Q: The target is a bacterial protein, the putative toxin component (PIN family) of a toxin-antitoxin system.

Target sequence: MRADPLLPPYALVVVDTNVLLSAALVRSGTAALLVDRLLAHGKLVFTEVTFAEMESRIWKPRFDRYLSMETRRTILRELNASACWVDVPDRIAQQRHSRDPSDDAFIHAAKAAGVTRLVSGDDDLLCLDPLGELRILSPRDALGELGAGS

Starting minibinder: MSEAEFEILKGLFFYYAGFPPGYSREELEEMARRYREKHGLSEEELRRRLQELYEEHQDEFDRAIREFIEED

A: All structures and binding effects here are computed, not measured.

Q: What do F13N, A17Y and R66N do to the binder?

A: They are predicted to be very harmful. Originally, binder Phe13 and Ala17 touch target Val26, and Ala17 hydrogen-bonds backbone to backbone with target Arg27; binder Arg66 only grazes the target. The variant has no reliable placement, but asparagine may cover valine poorly, and tyrosine may crowd the backbone pairing.

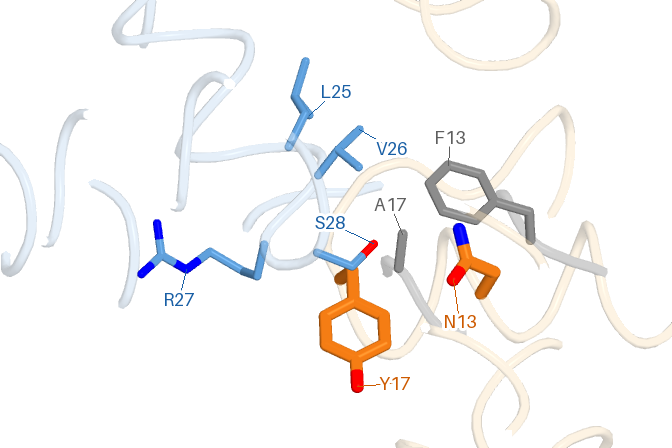
A17Y and F13N near target Val26 and Arg27, with old side chains gray, new ones orange and target residues blue. Dashes in these pictures mark polar contacts in a single prediction; the text counts only contacts that most of the models share.

Q: And Q51R with F68I?

A: This pair is predicted to bind far worse, with no dependable pose. Binder Gln51 normally hydrogen-bonds to target Ser28's backbone, while Phe68 lies against target Leu25, Arg62, Phe63 and Tyr66. Isoleucine may be too small to span that patch.

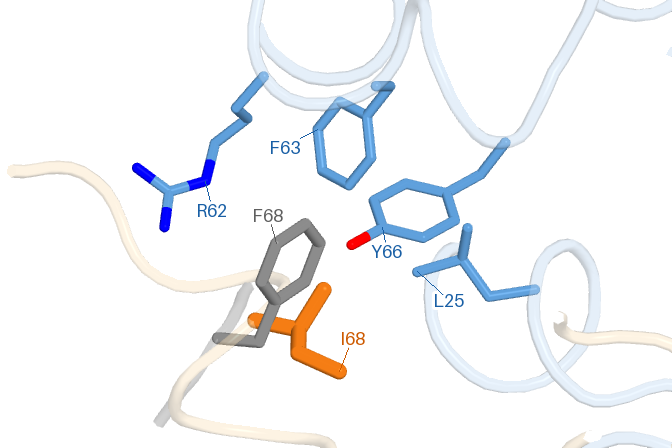
F68I beside target Leu25, Arg62, Phe63 and Tyr66.

Q: What about A17L and I69L?

A: The predicted effect is strongly negative, and the binding arrangement is uncertain. Binder Ile69, in helix 3, fits against target Asn18, Leu21, Ser22 and Leu25. Leucine branches differently and might fit less well there, or be too bulky in place of Ala17.

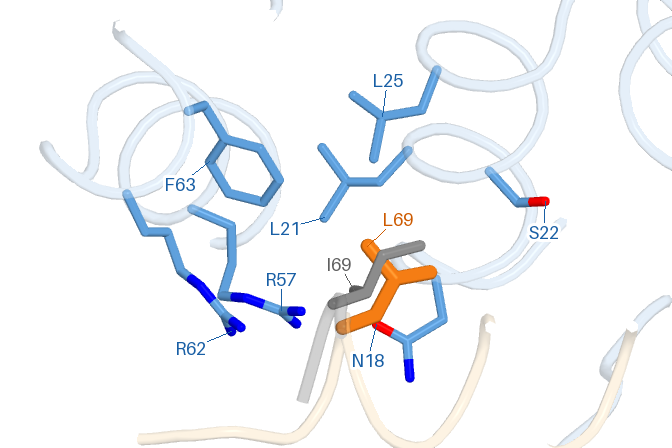
I69L among target Asn18, Leu21, Ser22 and Leu25.

Q: How do the loop changes P21I and E71A fare?

A: They are predicted to be helpful, and both enter the working design. Unlike the proline, binder Ile21 packs against target Tyr66, and neighboring Pro20 gains a backbone hydrogen bond to it. Ala71 gives up glutamate's salt bridge and packing with target Arg62 but keeps the backbone bond, so that charge pair appears dispensable.

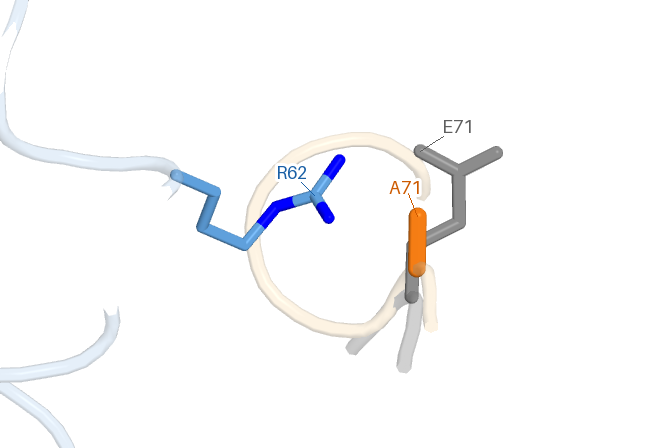
E71A beside target Arg62.

Q: Next, P20R with F68W?

A: The variant is predicted to bind worse. Binder Arg20 loses proline's packing on target Tyr66 and brings positive charge near target Arg65, probably causing repulsion. Trp68 covers the same residues as phenylalanine, while binder Ala17 loses its backbone bond to target Arg27.

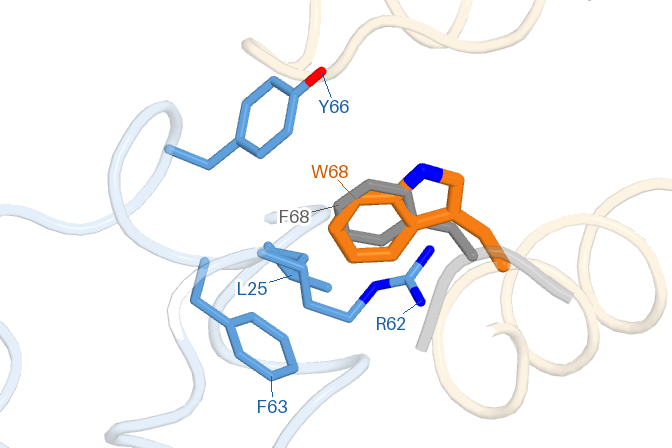
F68W against target Leu25, Arg62, Phe63 and Tyr66.

Q: What follows from S2N, P20Y and Q58A?

A: A large negative effect is predicted. Binder Tyr20 rests on target Arg65 instead of Tyr66, and Ala58 cannot make glutamine's hydrogen bond to target Thr30. Binder Ala17's backbone bond goes too. Position 2 makes no lasting contact either way.

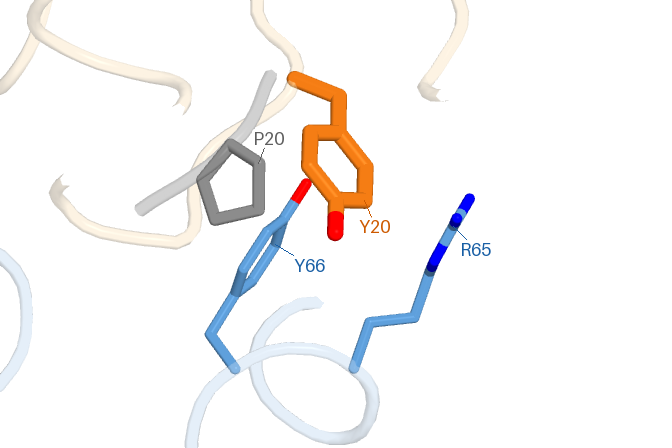
P20Y near target Arg65 and Tyr66.

Q: And A17G, E70K and A71L?

A: The set is predicted to be very harmful, leaving no trustworthy pose. Glycine may loosen the binder's helix 1 where it meets target Arg27. Lys70 reverses the charge of a residue that hydrogen-bonded to target Asn18, near an arginine-rich surface. Position 71 was bonding only through its backbone.

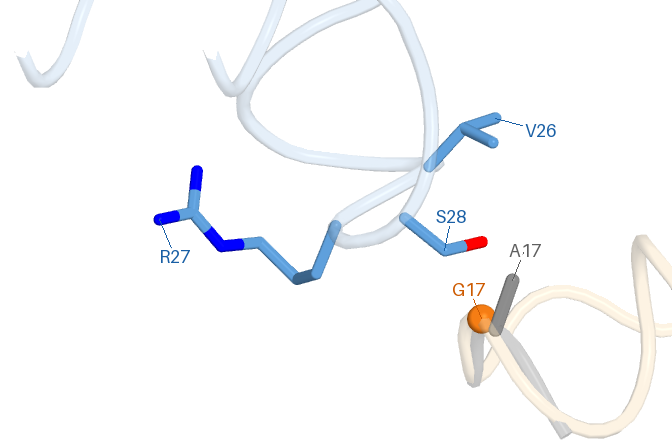
A17G near target Val26, Arg27 and Ser28.

Q: How about I21G, Y54L and Q58M?

A: This combination is predicted to bind much worse and has no convincing placement. It removes the binder side chain that packed on target Tyr66, along with the polar groups of Tyr54 and Gln58 that bonded to target Thr30. Which loss matters most is unclear.

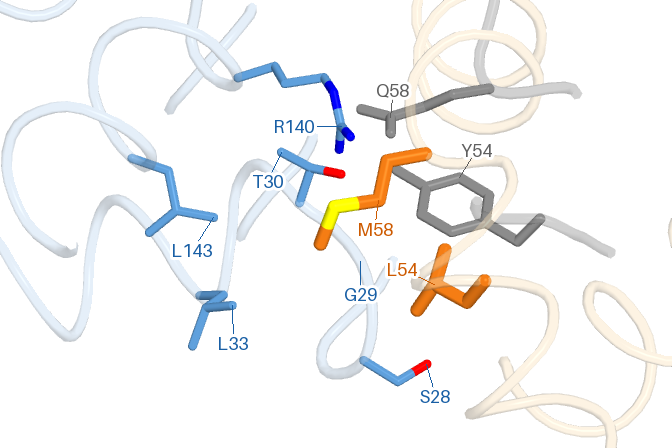
Y54L and Q58M near target Gly29, Thr30 and Arg140.

Q: What happens with A17D, P20K and A71E?

A: The predicted effect is sharply negative, despite added polar contacts. Binder Asp17 replaces the backbone pairing with side-chain hydrogen bonds to target Arg27 and Ser28, and Glu71 restores the salt bridge to target Arg62. However, Lys20 puts like charge beside target Arg65, and shedding water from aspartate may be costly.

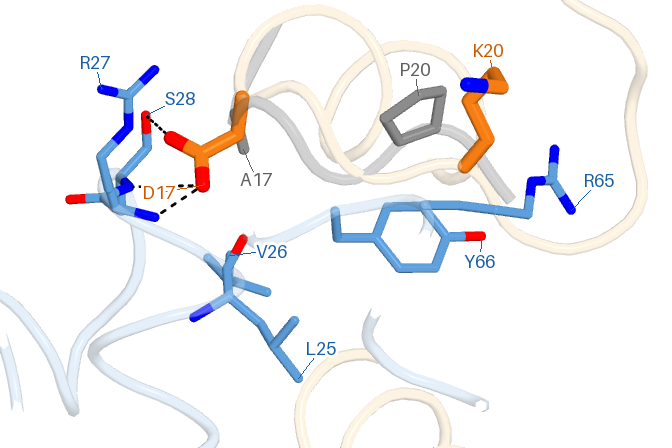
A17D and P20K near target Arg27, Ser28, Arg65 and Tyr66.

Q: And G11A, K38R and A64V?

A: The predicted effect is strongly positive, so all three join the working design. These positions, one in each binder helix, make no steady target contact before or after. Elsewhere, binder Phe14 gains packing on target Val26, while Pro20 loses its bond to target Tyr66. Alanine favors helices more than glycine does, so a firmer fold is plausible, but no single change can take the credit.

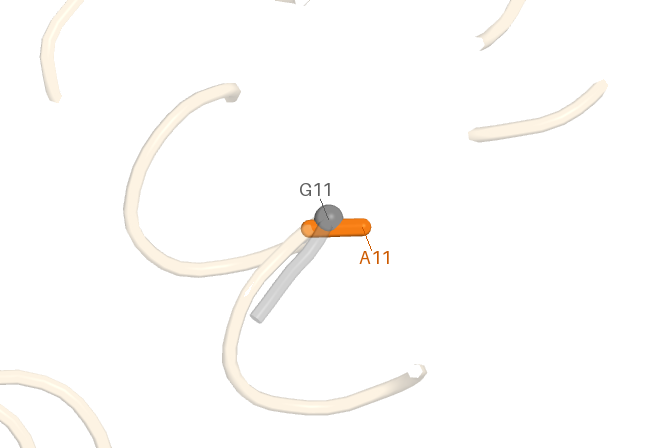
G11A, with no target residue close enough to draw.

Q: What do Y54N, R66L and E70N do?

A: They are predicted to be harmless but no improvement, so the working design stands. Binder Asn54 loses tyrosine's packing on target Gly29 and its bonds to Thr30, and Gln58 now touches Thr30 without bonding. Binder Leu66 gains packing on target Asn18, and position 70 switches its hydrogen bond from Asn18 to target Arg57. Gains may offset losses.

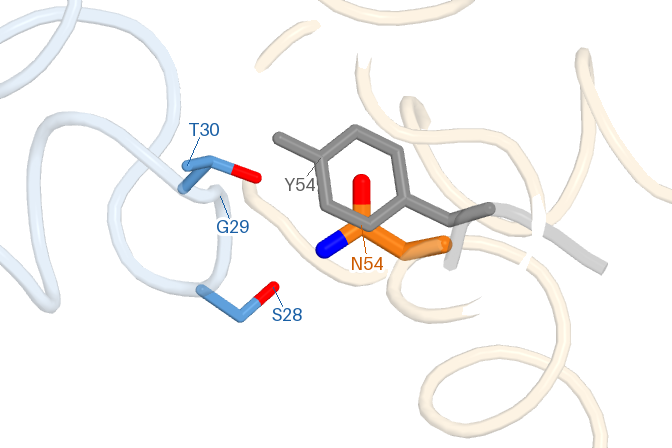
Y54N near target Ser28, Gly29 and Thr30.

Q: Then P20W with E55Q?

A: The pair is predicted to bind far worse. Binder Trp20 packs on target Arg65 rather than Tyr66, and Ala17's backbone bond disappears, suggesting that the large ring displaces this region. Binder Gln55 loses glutamate's marginal contact with target Arg140.

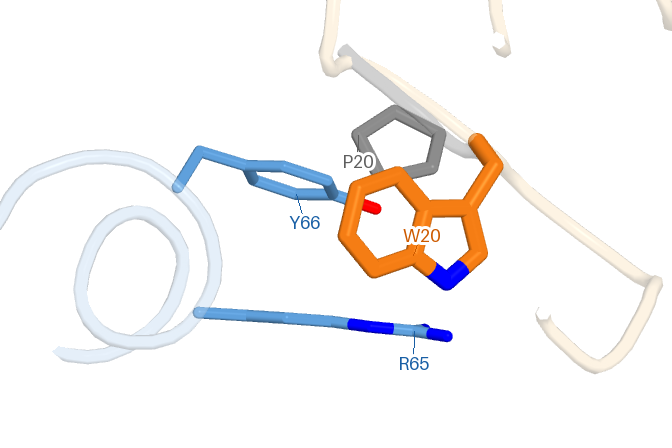
P20W beside target Arg65 and Tyr66.

Q: What about Q58S and I69N?

A: These are predicted to be harmful. Binder Ser58 no longer bonds to target Thr30. Asn69 makes hydrogen bonds to target Asn18 and Ser22 but gives up isoleucine's packing on Ser22 and Leu25, probably a poor trade on a partly hydrophobic patch. Binder Ala17 also loses its contacts.

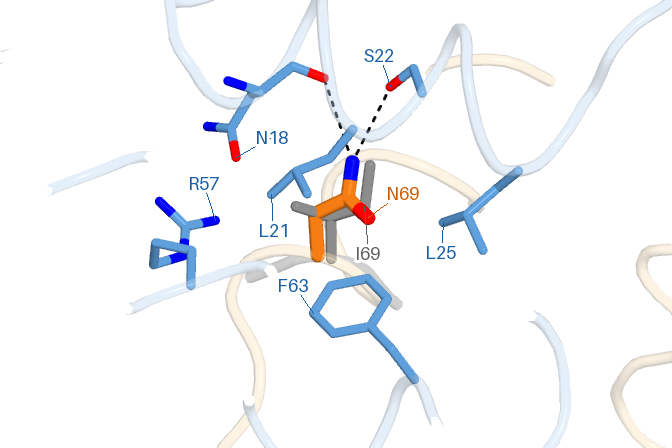
I69N among target Asn18, Leu21, Ser22 and Leu25.

Q: And I21P, Q58A and I65L?

A: Their predicted effect is heavily negative. Binder Leu65 adds target Leu25 to isoleucine's contacts with Ser22 and Val26. But binder Pro21 gives up a by now faint touch on target Tyr66, Ala58 loses the Thr30 bond, and Ala17 loses its backbone pairing.

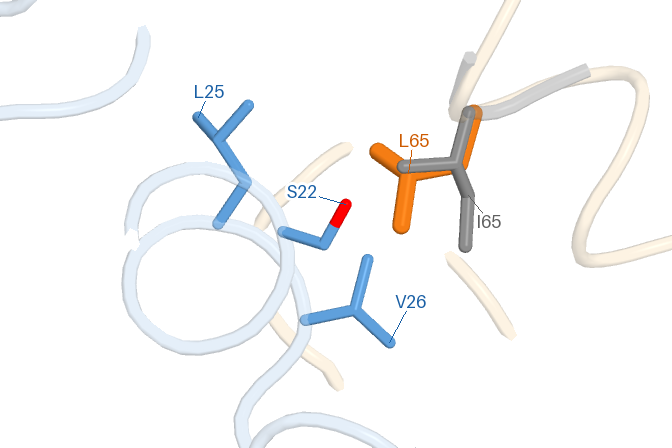
I65L against target Ser22, Leu25 and Val26.

Q: How do F14K, P20Q and D72Y fare?

A: The variant is predicted to bind much worse, and its position on the target is unresolved. Binder Phe14 and Pro20 were covering target Val26 and Tyr66, a job that probably suits lysine and glutamine poorly. Binder Asp72 only brushed target Arg62.

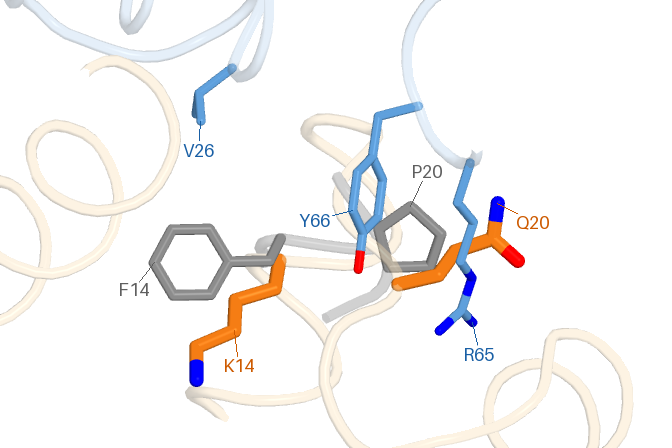
P20Q and F14K near target Val26, Arg65 and Tyr66, with the variant laid onto the earlier design's pose.

Q: What of R36M, Q51E and I65L?

A: Together they are predicted to be very harmful. Binder Glu51 lacks the amide that donated a hydrogen bond to target Ser28's backbone, and position 36 stays off the interface. Leu65 again reaches target Leu25, and again binder Ala17's backbone bond vanishes. Leucine may shift the fit, though it is never changed alone.

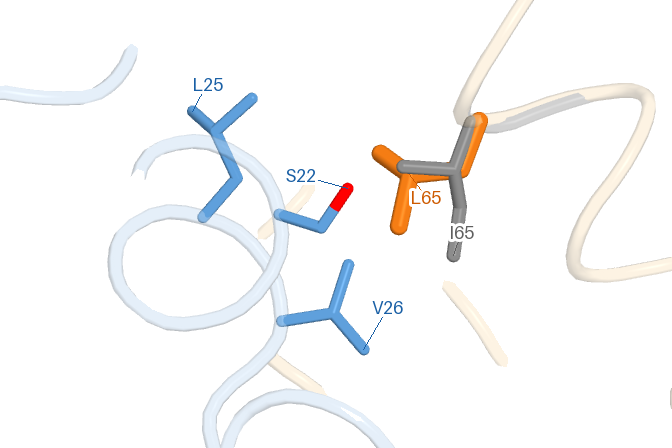
I65L beside target Ser22, Leu25 and Val26.

Q: And F19Y with Q58M?

A: The predicted effect is strongly negative. Binder Tyr19 keeps phenylalanine's contacts with target Leu25, Val26 and Tyr66, while Met58 trades the Thr30 bond for packing on target Arg140. Burying the new hydroxyl could be costly, but the contacts do not clearly explain so large a drop.

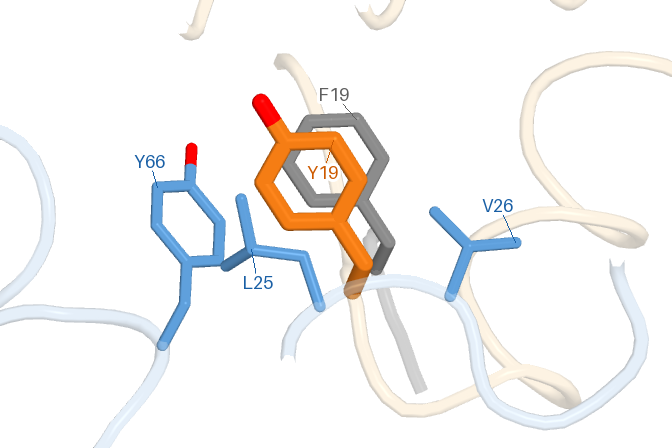
F19Y against target Leu25, Val26 and Tyr66.

Q: Which design is best overall?

A: The working design from round ten, carrying G11A, P21I, K38R, A64V and E71A. It is predicted to bind far better than the start, with a confidently modelled interface.

Final sequence: MSEAEFEILKALFFYYAGFPIGYSREELEEMARRYRERHGLSEEELRRRLQELYEEHQDEFDRVIREFIEAD

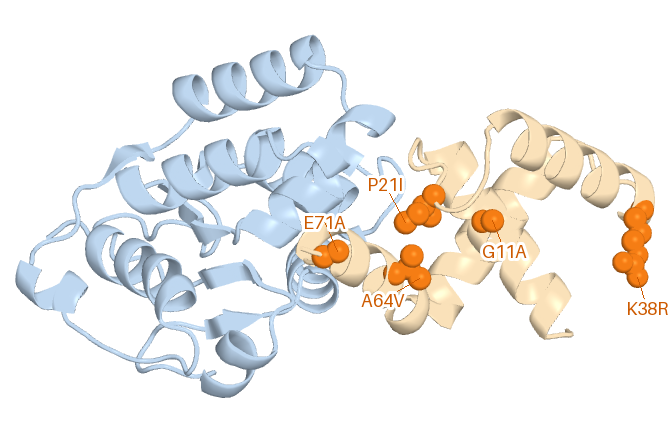
The final complex, with the target pale blue, the binder pale orange and side chains that differ from the start as orange spheres.

Q: What does this target want from a binder?

A: The predictions favor hydrophobic cover over target Leu21, Leu25, Val26, Phe63 and Tyr66, supplied by binder phenylalanines at 13, 14, 19 and 68, isoleucines at 65 and 69, and proline at 20. They favor alanine at 17, whose backbone bond to target Arg27 is lost in many poorer variants, and glutamines at 51 and 58 facing target Ser28 and Thr30. Binder Tyr54, Glu70 and the salt bridge at 71 look more negotiable, and changes away from the interface can matter greatly.

They disfavor positive charge or large rings at binder position 20, beside target Arg65, and trading hydrophobic packing for hydrogen bonds. Since every round combines changes, each single-position preference remains an inference.